A lysine stands at the center of this site, a long, positively charged side chain that VH and VL both reach. It belongs to the target, a SET domain-containing protein from the Terrabacteria group; SET domains are best known for methylating lysines. The binder is an antibody Fv, a VH paired with a VL.

Target: MRIIYIKDTGKYGRGIYAACDIKKGEFIEEAPLIVIPKDEWKQMRKSILSNYVFQWGEHKAIALGYGSLYNHSYTPNARYHTNVDNCTILFYAFSDIKTGDEITVNYNGDPYDNSPLWFDVID

Starting design: VH: EVKLEESGGGLVQPGGSMKLSCVASGFDFDRAEYNWVRQSPEKGLEWVAEIMHRNDKPVTYYAESVKGRFTISSDKSKRSVYLQMNNLRAEDTGIYFCSLENLYLPYWGQGTLVTVSS VL: QAVVTQESALTTSPGETVTLTCRSSTGSRYQLPLVNWVQEKPDHLFTGLIGGTTNRVPGVPARFSGSLIGDKAALTITGAQTDDEAIYFCALWYSSQKVFGGGTKLTVL

The two are predicted to dock like this:
Amino acid sequence: MRIIYIKDTGKYGRGIYAACDIKKGEFIEEAPLIVIPKDEWKQMRKSILSNYVFQWGEHKAIALGYGSLYNHSYTPNARYHTNVDNCTILFYAFSDIKTGDEITVNYNGDPYDNSPLWFDVID
Amino acid sequence: EVKLEESGGGLVQPGGSMKLSCVASGFDFDRAEYNWVRQSPEKGLEWVAEIMHRNDKPVTYYAESVKGRFTISSDKSKRSVYLQMNNLRAEDTGIYFCSLENLYLPYWGQGTLVTVSS
Amino acid sequence: QAVVTQESALTTSPGETVTLTCRSSTGSRYQLPLVNWVQEKPDHLFTGLIGGTTNRVPGVPARFSGSLIGDKAALTITGAQTDDEAIYFCALWYSSQKVFGGGTKLTVL
Repeated sequence: MRIIYIKDTGKYGRGIYAACDIKKGEFIEEAPLIVIPKDEWKQMRKSILSNYVFQWGEHKAIALGYGSLYNHSYTPNARYHTNVDNCTILFYAFSDIKTGDEITVNYNGDPYDNSPLWFDVID
Repeated sequence: EVKLEESGGGLVQPGGSMKLSCVASGFDFDRAEYNWVRQSPEKGLEWVAEIMHRNDKPVTYYAESVKGRFTISSDKSKRSVYLQMNNLRAEDTGIYFCSLENLYLPYWGQGTLVTVSS
Repeated sequence: QAVVTQESALTTSPGETVTLTCRSSTGSRYQLPLVNWVQEKPDHLFTGLIGGTTNRVPGVPARFSGSLIGDKAALTITGAQTDDEAIYFCALWYSSQKVFGGGTKLTVL
């Protein structure tokens, strides 16, 4: 059984939700990436993919599993760590997450970074 | 420059109470996780408590050994984090450090000595 | 409960490269990407070195680096100096608890 699930909220699109309580510091998911070289991204950046990419050095990346479906928040309850050697992103609880809570990350990487993103943020 | 300055330590009898303070400067106060960590010769470094803020509300965590006796709190207007310690025991003796994490990075204060002894 | 394991002591010489390790008793590599390293010098002077396993605190010399090696987090000192003689602790979060290792005493002779 997965500890997370997709929920379509209609108005705000899909999000990832906790299927059980997840304690601070606990592992959520390791998501493999498809890395998009910066030259190829230039030709795709006006597509829907711009709403789902992570920064990956000078490139962009789409995370598989549920990895690209986490919504952004400037007050996230999760954080992620990049594993360059395995070409993956690992997701961890930043604070305690209760069953039924939406799981969110800050796409700037740092949970406290208020910098604008490259895509529209719906708060 | 990140700076942390602890105060409030001293000698206290078993069963007594004490409040430690930590003044933080050099960054946005609400944008860090603040911790109390203590050191003793017998146990080495032992994490005590953490406070962080999400959506302007405090979120706290406690080591099992202090839960119910210690309370971590903050006051943004004074840029301060506090540790209220009640029902103190001899095993609570140690040097208490304020530490924080900002952008994953750990910063530590100089510590304040707490001695619980008859 | 998690136990964090470090070498109790290591000895090196000035100019040598030395690596300190940090491992969780759970055996899971997933806990290691969020490891902090901190240095203790006399008298109880603690300095943060590395956070998030690899990120150096501003002002920490470049000879200090953090990495993952297999199921362990590692602190490497490339070109050790006599003033690197200290105790080094690692720490990580597990199940709403922060856990410190026992510390590694590094001697530089």

Residues are numbered sequentially along each chain. The central lysine is target Lys24. In the starting model, VH Glu50 pairs with its charge, while VH Tyr61, VL Trp93 and VL Ser96 also touch it. Every structure and outcome here is computed, not measured, and real binding may differ. The starting design is our first baseline.

## VL Trp93, Tyr94 and Ser95

The first mutant puts leucine in place of Trp93, isoleucine in place of Tyr94 and asparagine in place of Ser95, all in VL. Trp93 packs against target Lys24; the other two make only slight contact nearby. Within the binder, these replacements are predicted to leave affinity for the target about the same, so the baseline stays. Leu93 still covers Lys24 and reaches Gly25. Its greasy surface probably stands in for much of the tryptophan's.

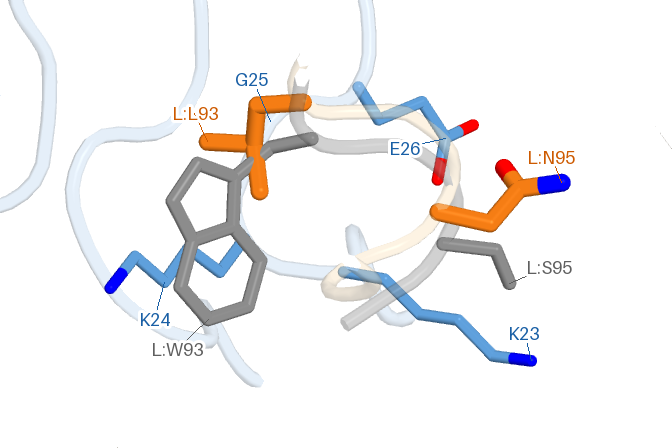
Leucine in place of VL Trp93 and asparagine in place of VL Ser95, near target Lys23, Lys24, Gly25 and Glu26; old side chains are gray, new ones orange and target residues blue. Each close-up shows one of several predicted models, with close polar atoms joined by dashes; the text counts only contacts that most of the models share.

## VL Tyr94 and Ser96

Next, valine in place of VL Tyr94 and tyrosine in place of VL Ser96. Tyr94 grazes target Lys24, whereas Ser96 hydrogen-bonds with Lys24 and Asp96. If the binder takes on both, its engagement with the target will likely be severely impaired, and the baseline stays. The model settles on no reliable pose, so there are no new contacts to read. Bulky tyrosine may not fit where small serine sits.

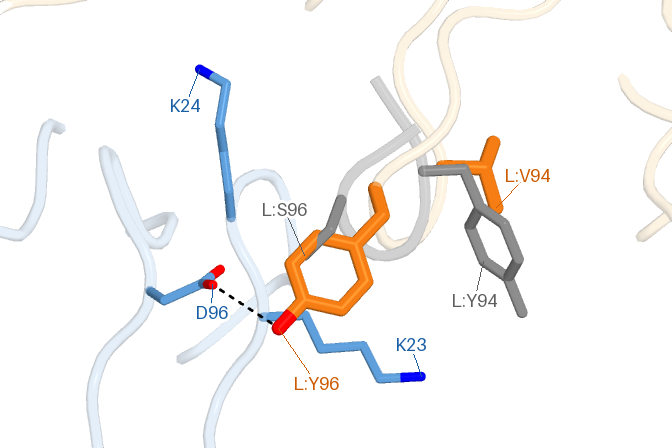
Tyrosine in place of VL Ser96 and valine in place of VL Tyr94, near target Lys23, Lys24 and Asp96.

## VH Glu50 and Tyr104

Now VH: proline in place of Glu50, and leucine in place of Tyr104. Glu50 forms a salt bridge with target Lys24; Tyr104 packs on Arg79 and hydrogen-bonds to the backbone of Tyr80. With both replacements, the overall complex seems far more loosely bound in the model. The baseline holds. Again the pose is unreliable, but proline cannot offer Lys24 a negative charge, which may be part of the trouble.

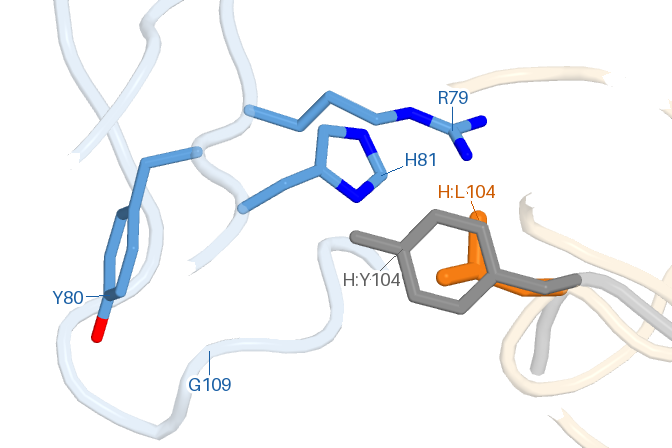
Leucine in place of VH Tyr104, near target Arg79, Tyr80, His81 and Gly109.

## VH Arg31 and VL Leu34

This mutant has glutamate in place of VH Arg31 and aspartate in place of VL Leu34. Arg31 packs on target Tyr112, and Leu34 on Tyr92. Within the binder, this pair is predicted to decrease affinity for the target sharply; we keep the baseline. Without a dependable pose, we can't divide the blame. One suspicion is the reversed charge at VH position 31, since target Asp110 and Asp113 flank Tyr112.

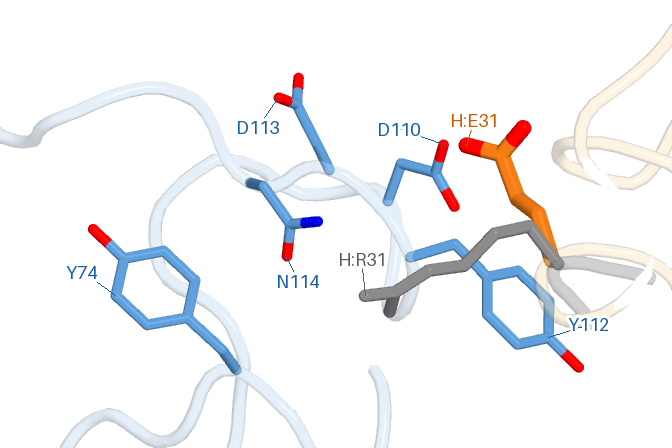
Glutamate in place of VH Arg31, laid onto the earlier design's pose, near target Tyr74, Asp110, Tyr112, Asp113 and Asn114.

## VH Glu33 and Met52, VL Trp93

Three replacements: valine in place of VH Glu33, tyrosine in place of VH Met52, and serine in place of VL Trp93. Glu33 packs on target Phe94 and Tyr112 and hydrogen-bonds to Tyr112; Met52 packs on Phe94 and Ser95; Trp93 covers Lys24. If the binder takes on all three, its engagement with the target will likely be greatly impaired. The baseline survives. The new pose can't be trusted, though valine does lose Glu33's polar group and serine most of Trp93's surface.

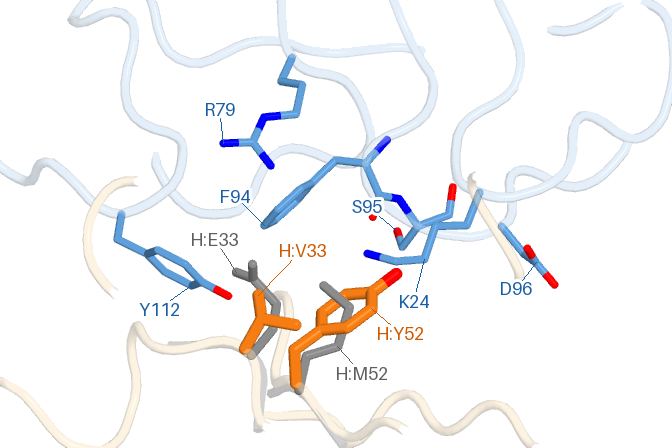
Valine in place of VH Glu33 and tyrosine in place of VH Met52, laid onto the earlier design's pose, near target Lys24, Arg79, Phe94, Ser95, Asp96 and Tyr112.

## VH Asn102 and VL Pro33

Here arginine takes the place of VH Asn102, and isoleucine that of VL Pro33. Asn102 has no lasting target contact; Pro33 packs on target His81 and Tyr92. With both, the overall complex seems more tightly bound in the model, and this mutant becomes the baseline. Yet Ile33 touches the same two residues, and Arg102 finds no steady partner. The contacts don't explain the gain.

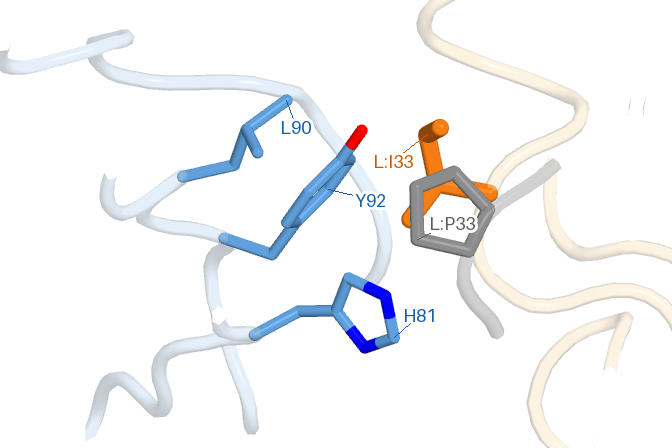
Isoleucine in place of VL Pro33, near target His81, Leu90 and Tyr92.

## VH His53 and VL Tyr30

Lysine goes in place of VH His53, and arginine in place of VL Tyr30. His53 only brushes target Tyr112. Tyr30 packs on Phe27, Glu30 and Leu90, hydrogen-bonds to Glu30, and bonds to Tyr92 through its own backbone. Within the binder, these replacements are predicted to decrease affinity for the target, so the baseline stays. Arg30 does pair with target Glu30, but neighboring VL Arg29 loses its own salt bridge there. Probably one charge pair simply replaces another, while aromatic packing is lost.

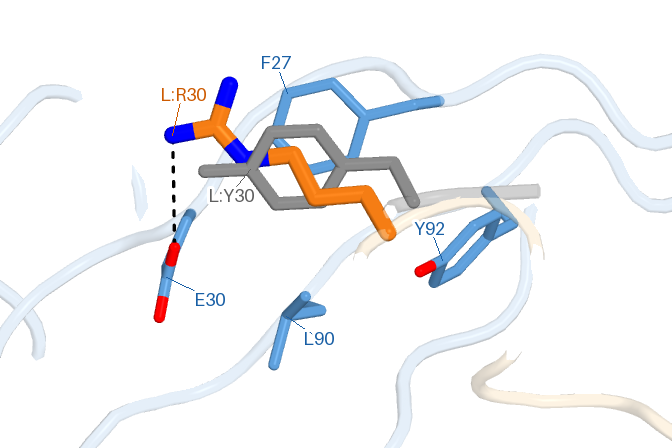
Arginine in place of VL Tyr30, near target Phe27, Glu30, Leu90 and Tyr92.

## VH Asn55 and VL Tyr30

VL Tyr30, with the contacts just described, now gives way to leucine, alongside leucine in place of VH Asn55, which packs on target Thr75. If the binder takes on both, its engagement with the target will likely be impaired; no change of baseline. Leu55 gains packing on Tyr74, but Leu30 keeps no steady target contact. Leucine has neither the ring nor the hydroxyl of tyrosine, which plausibly accounts for that.

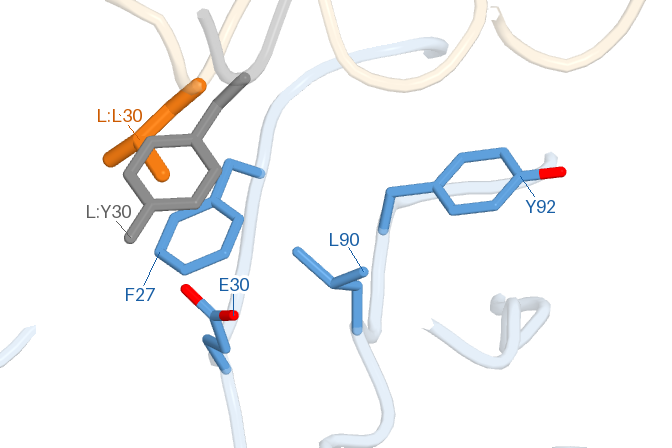
Leucine in place of VL Tyr30, near target Phe27, Glu30, Leu90 and Tyr92.

## VH Arg31 and Tyr104

Back in VH, tyrosine in place of Arg31 and arginine in place of Tyr104. Arg31 packs on target Tyr112 and hydrogen-bonds to its backbone; Tyr104 packs on Arg79 and bonds to the backbone of Tyr80. With both, the overall complex seems more loosely bound in the model, and the baseline stands. Tyr31 picks up Asn114, and Arg104 adds bonds to His81 and Gly109. But Arg104 also lies close to Arg79, and that repulsion may outweigh the extra bonds.

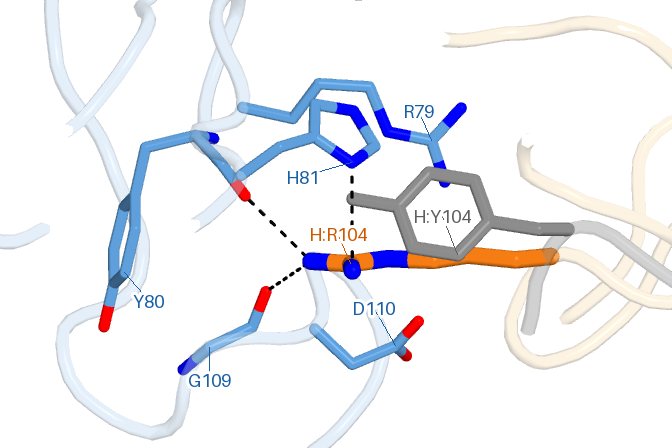
Arginine in place of VH Tyr104, near target Arg79, Tyr80, His81, Gly109 and Asp110.

## VH Asp30, Arg31 and Tyr104

Three more in VH: threonine in place of Asp30, lysine in place of Arg31, leucine in place of Tyr104. Asp30 lightly touches target Tyr112; Arg31 and Tyr104 make the contacts we have just seen. Within the binder, this trio is predicted to increase affinity for the target, and it becomes the baseline. Lys31 keeps Arg31's contacts. Leu104 gives up the bond to Tyr80 but packs on both Arg79 and His81, perhaps a fair exchange for an uncharged, greasy side chain. We can't say which replacement matters most.

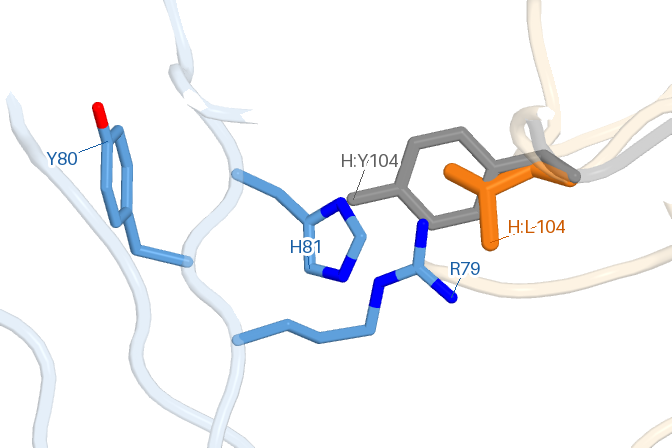
Leucine in place of VH Tyr104, near target Arg79, Tyr80 and His81.

## VL Leu34 and Ser95

In VL, glutamate in place of Leu34 and arginine in place of Ser95. Leu34 packs on target His81 and Tyr92; Ser95 barely meets Lys23, Lys24 and Glu26. If the binder takes on both, its engagement with the target will likely be enhanced, and we have a new baseline. Glu34 keeps the packing, bonds to His81 and forms a salt bridge with Arg79. Arg95 forms another with Glu26. Opposite charges now meet at both positions, a likely reason for the gain.

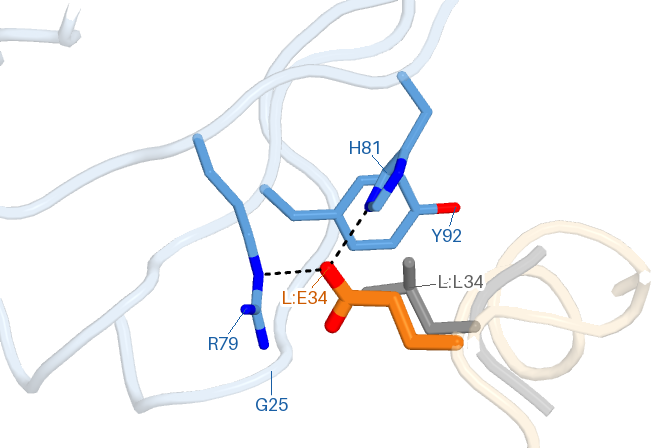
Glutamate in place of VL Leu34, near target Gly25, Arg79, His81 and Tyr92.

## VH Met52 and Arg54

Tryptophan in place of VH Met52, asparagine in place of VH Arg54. Met52 packs on target Phe94 and Ser95; Arg54 hydrogen-bonds to the backbone of Thr75 and Pro76 and packs on Asn77. With both, the overall complex seems much more loosely bound in the model. The baseline remains. Trp52 adds packing on Tyr112, but Asn54 keeps only packing on Thr75. The shorter side chain probably can't replace arginine's bonds.

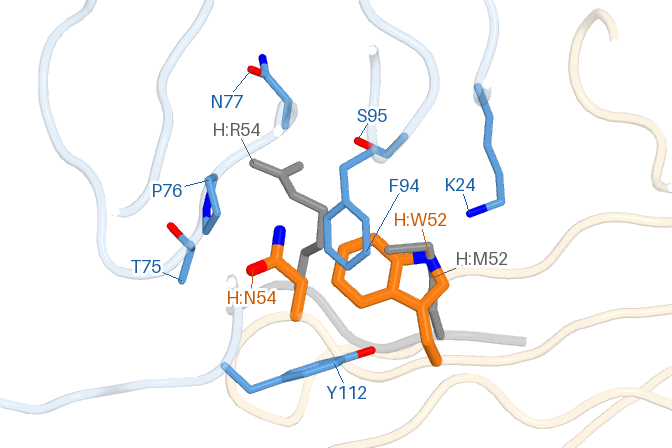
Tryptophan in place of VH Met52 and asparagine in place of VH Arg54, near target Lys24, Thr75, Pro76, Asn77, Phe94, Ser95 and Tyr112.

## VL Tyr30 and Ser96

Phenylalanine in place of VL Tyr30, aspartate in place of VL Ser96. Tyr30 has its familiar contacts; Ser96 packs on target Lys23 and hydrogen-bonds with Lys24 and Asp96. Within the binder, this pair is predicted to decrease affinity for the target markedly, and the baseline stays. Phe30 keeps the packing but loses the bond to Glu30. The binder's new aspartate faces the target's Asp96, and like charges there probably hurt.

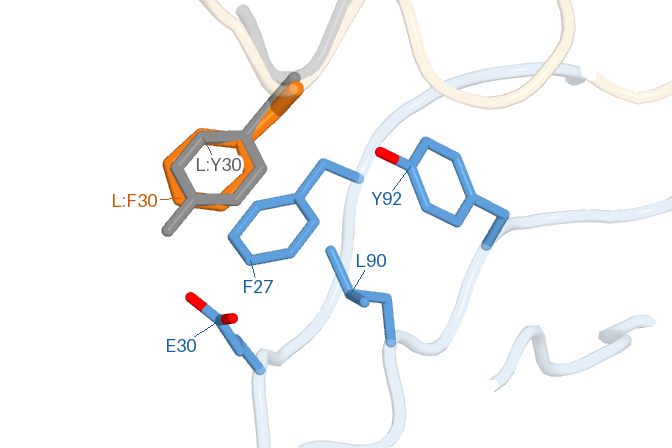
Phenylalanine in place of VL Tyr30, near target Phe27, Glu30, Leu90 and Tyr92.

## VH Thr30 and Glu50, VL Tyr30

Isoleucine in place of VH Thr30, aspartate in place of VH Glu50, valine in place of VL Tyr30. Thr30 skims target Tyr112, Glu50 pairs with Lys24, and VL Tyr30 is as before. If the binder takes on all three, its engagement with the target will likely be impaired, so the baseline stays. Asp50 barely reaches Lys24. VH Glu33 pairs with that lysine instead, abandoning Phe94 and Tyr112. Aspartate's shorter side chain may be what sets this off, though Val30 also loses packing.

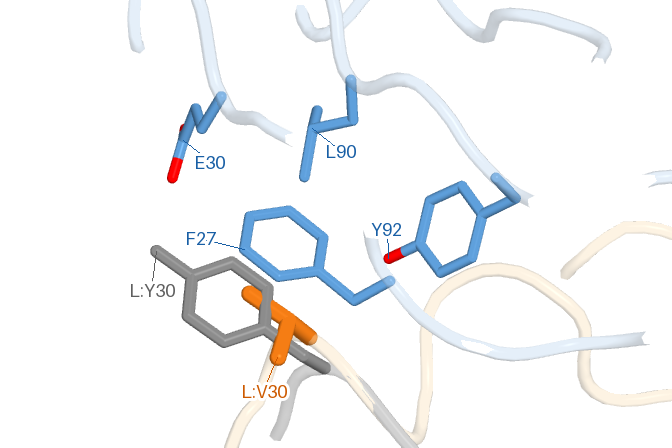
Valine in place of VL Tyr30, near target Phe27, Glu30, Leu90 and Tyr92.

## Where the baseline ends up

The overall best is the mutant with VL Glu34 and Arg95, built on VH Thr30, Lys31, Arg102 and Leu104 and VL Ile33. It is predicted to bind far better than the starting design.

Final design: VH: EVKLEESGGGLVQPGGSMKLSCVASGFDFTKAEYNWVRQSPEKGLEWVAEIMHRNDKPVTYYAESVKGRFTISSDKSKRSVYLQMNNLRAEDTGIYFCSLERLLLPYWGQGTLVTVSS VL: QAVVTQESALTTSPGETVTLTCRSSTGSRYQLIEVNWVQEKPDHLFTGLIGGTTNRVPGVPARFSGSLIGDKAALTITGAQTDDEAIYFCALWYRSQKVFGGGTKLTVL

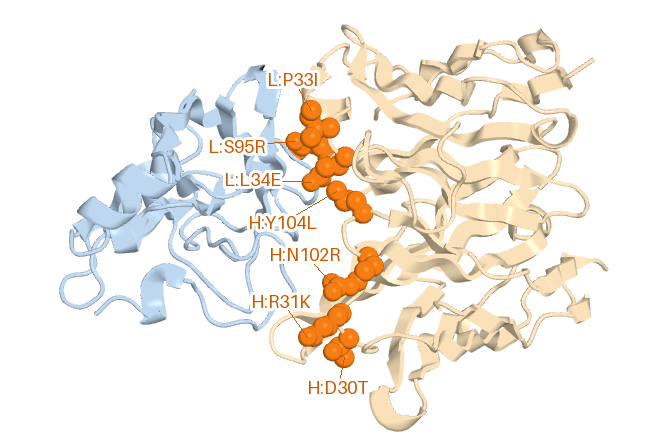
The whole final complex, target pale blue and binder pale orange, with side chains that differ from the start shown as orange spheres.

## What this target wants

The predictions favor matching charges around the site. Lys24 wants a glutamate at VH position 50; both proline and the shorter aspartate appear in weaker mutants. Arg79 and Glu26 suit VL Glu34 and Arg95. At VH position 31, a basic residue beside Tyr112 looks best, and the final model also pairs VH Arg102 with Asp110.

Keep VL Tyr30: arginine, leucine, phenylalanine and valine all sit in weaker mutants, though never alone. Keep VL Ser96 small and uncharged, since tyrosine and aspartate both accompany large predicted losses. VH Met52 and Arg54 also look worth holding, with less certainty, because their replacements came in company.

VH position 104 favors leucine against Arg79 and His81, while arginine there risks repulsion. Leucine also appears in a failed mutant, but beside Pro50. VL position 93 seems to accept tryptophan or leucine; serine is doubtful. Above all, avoid placing like charges together, or trimming a side chain that has to reach its partner.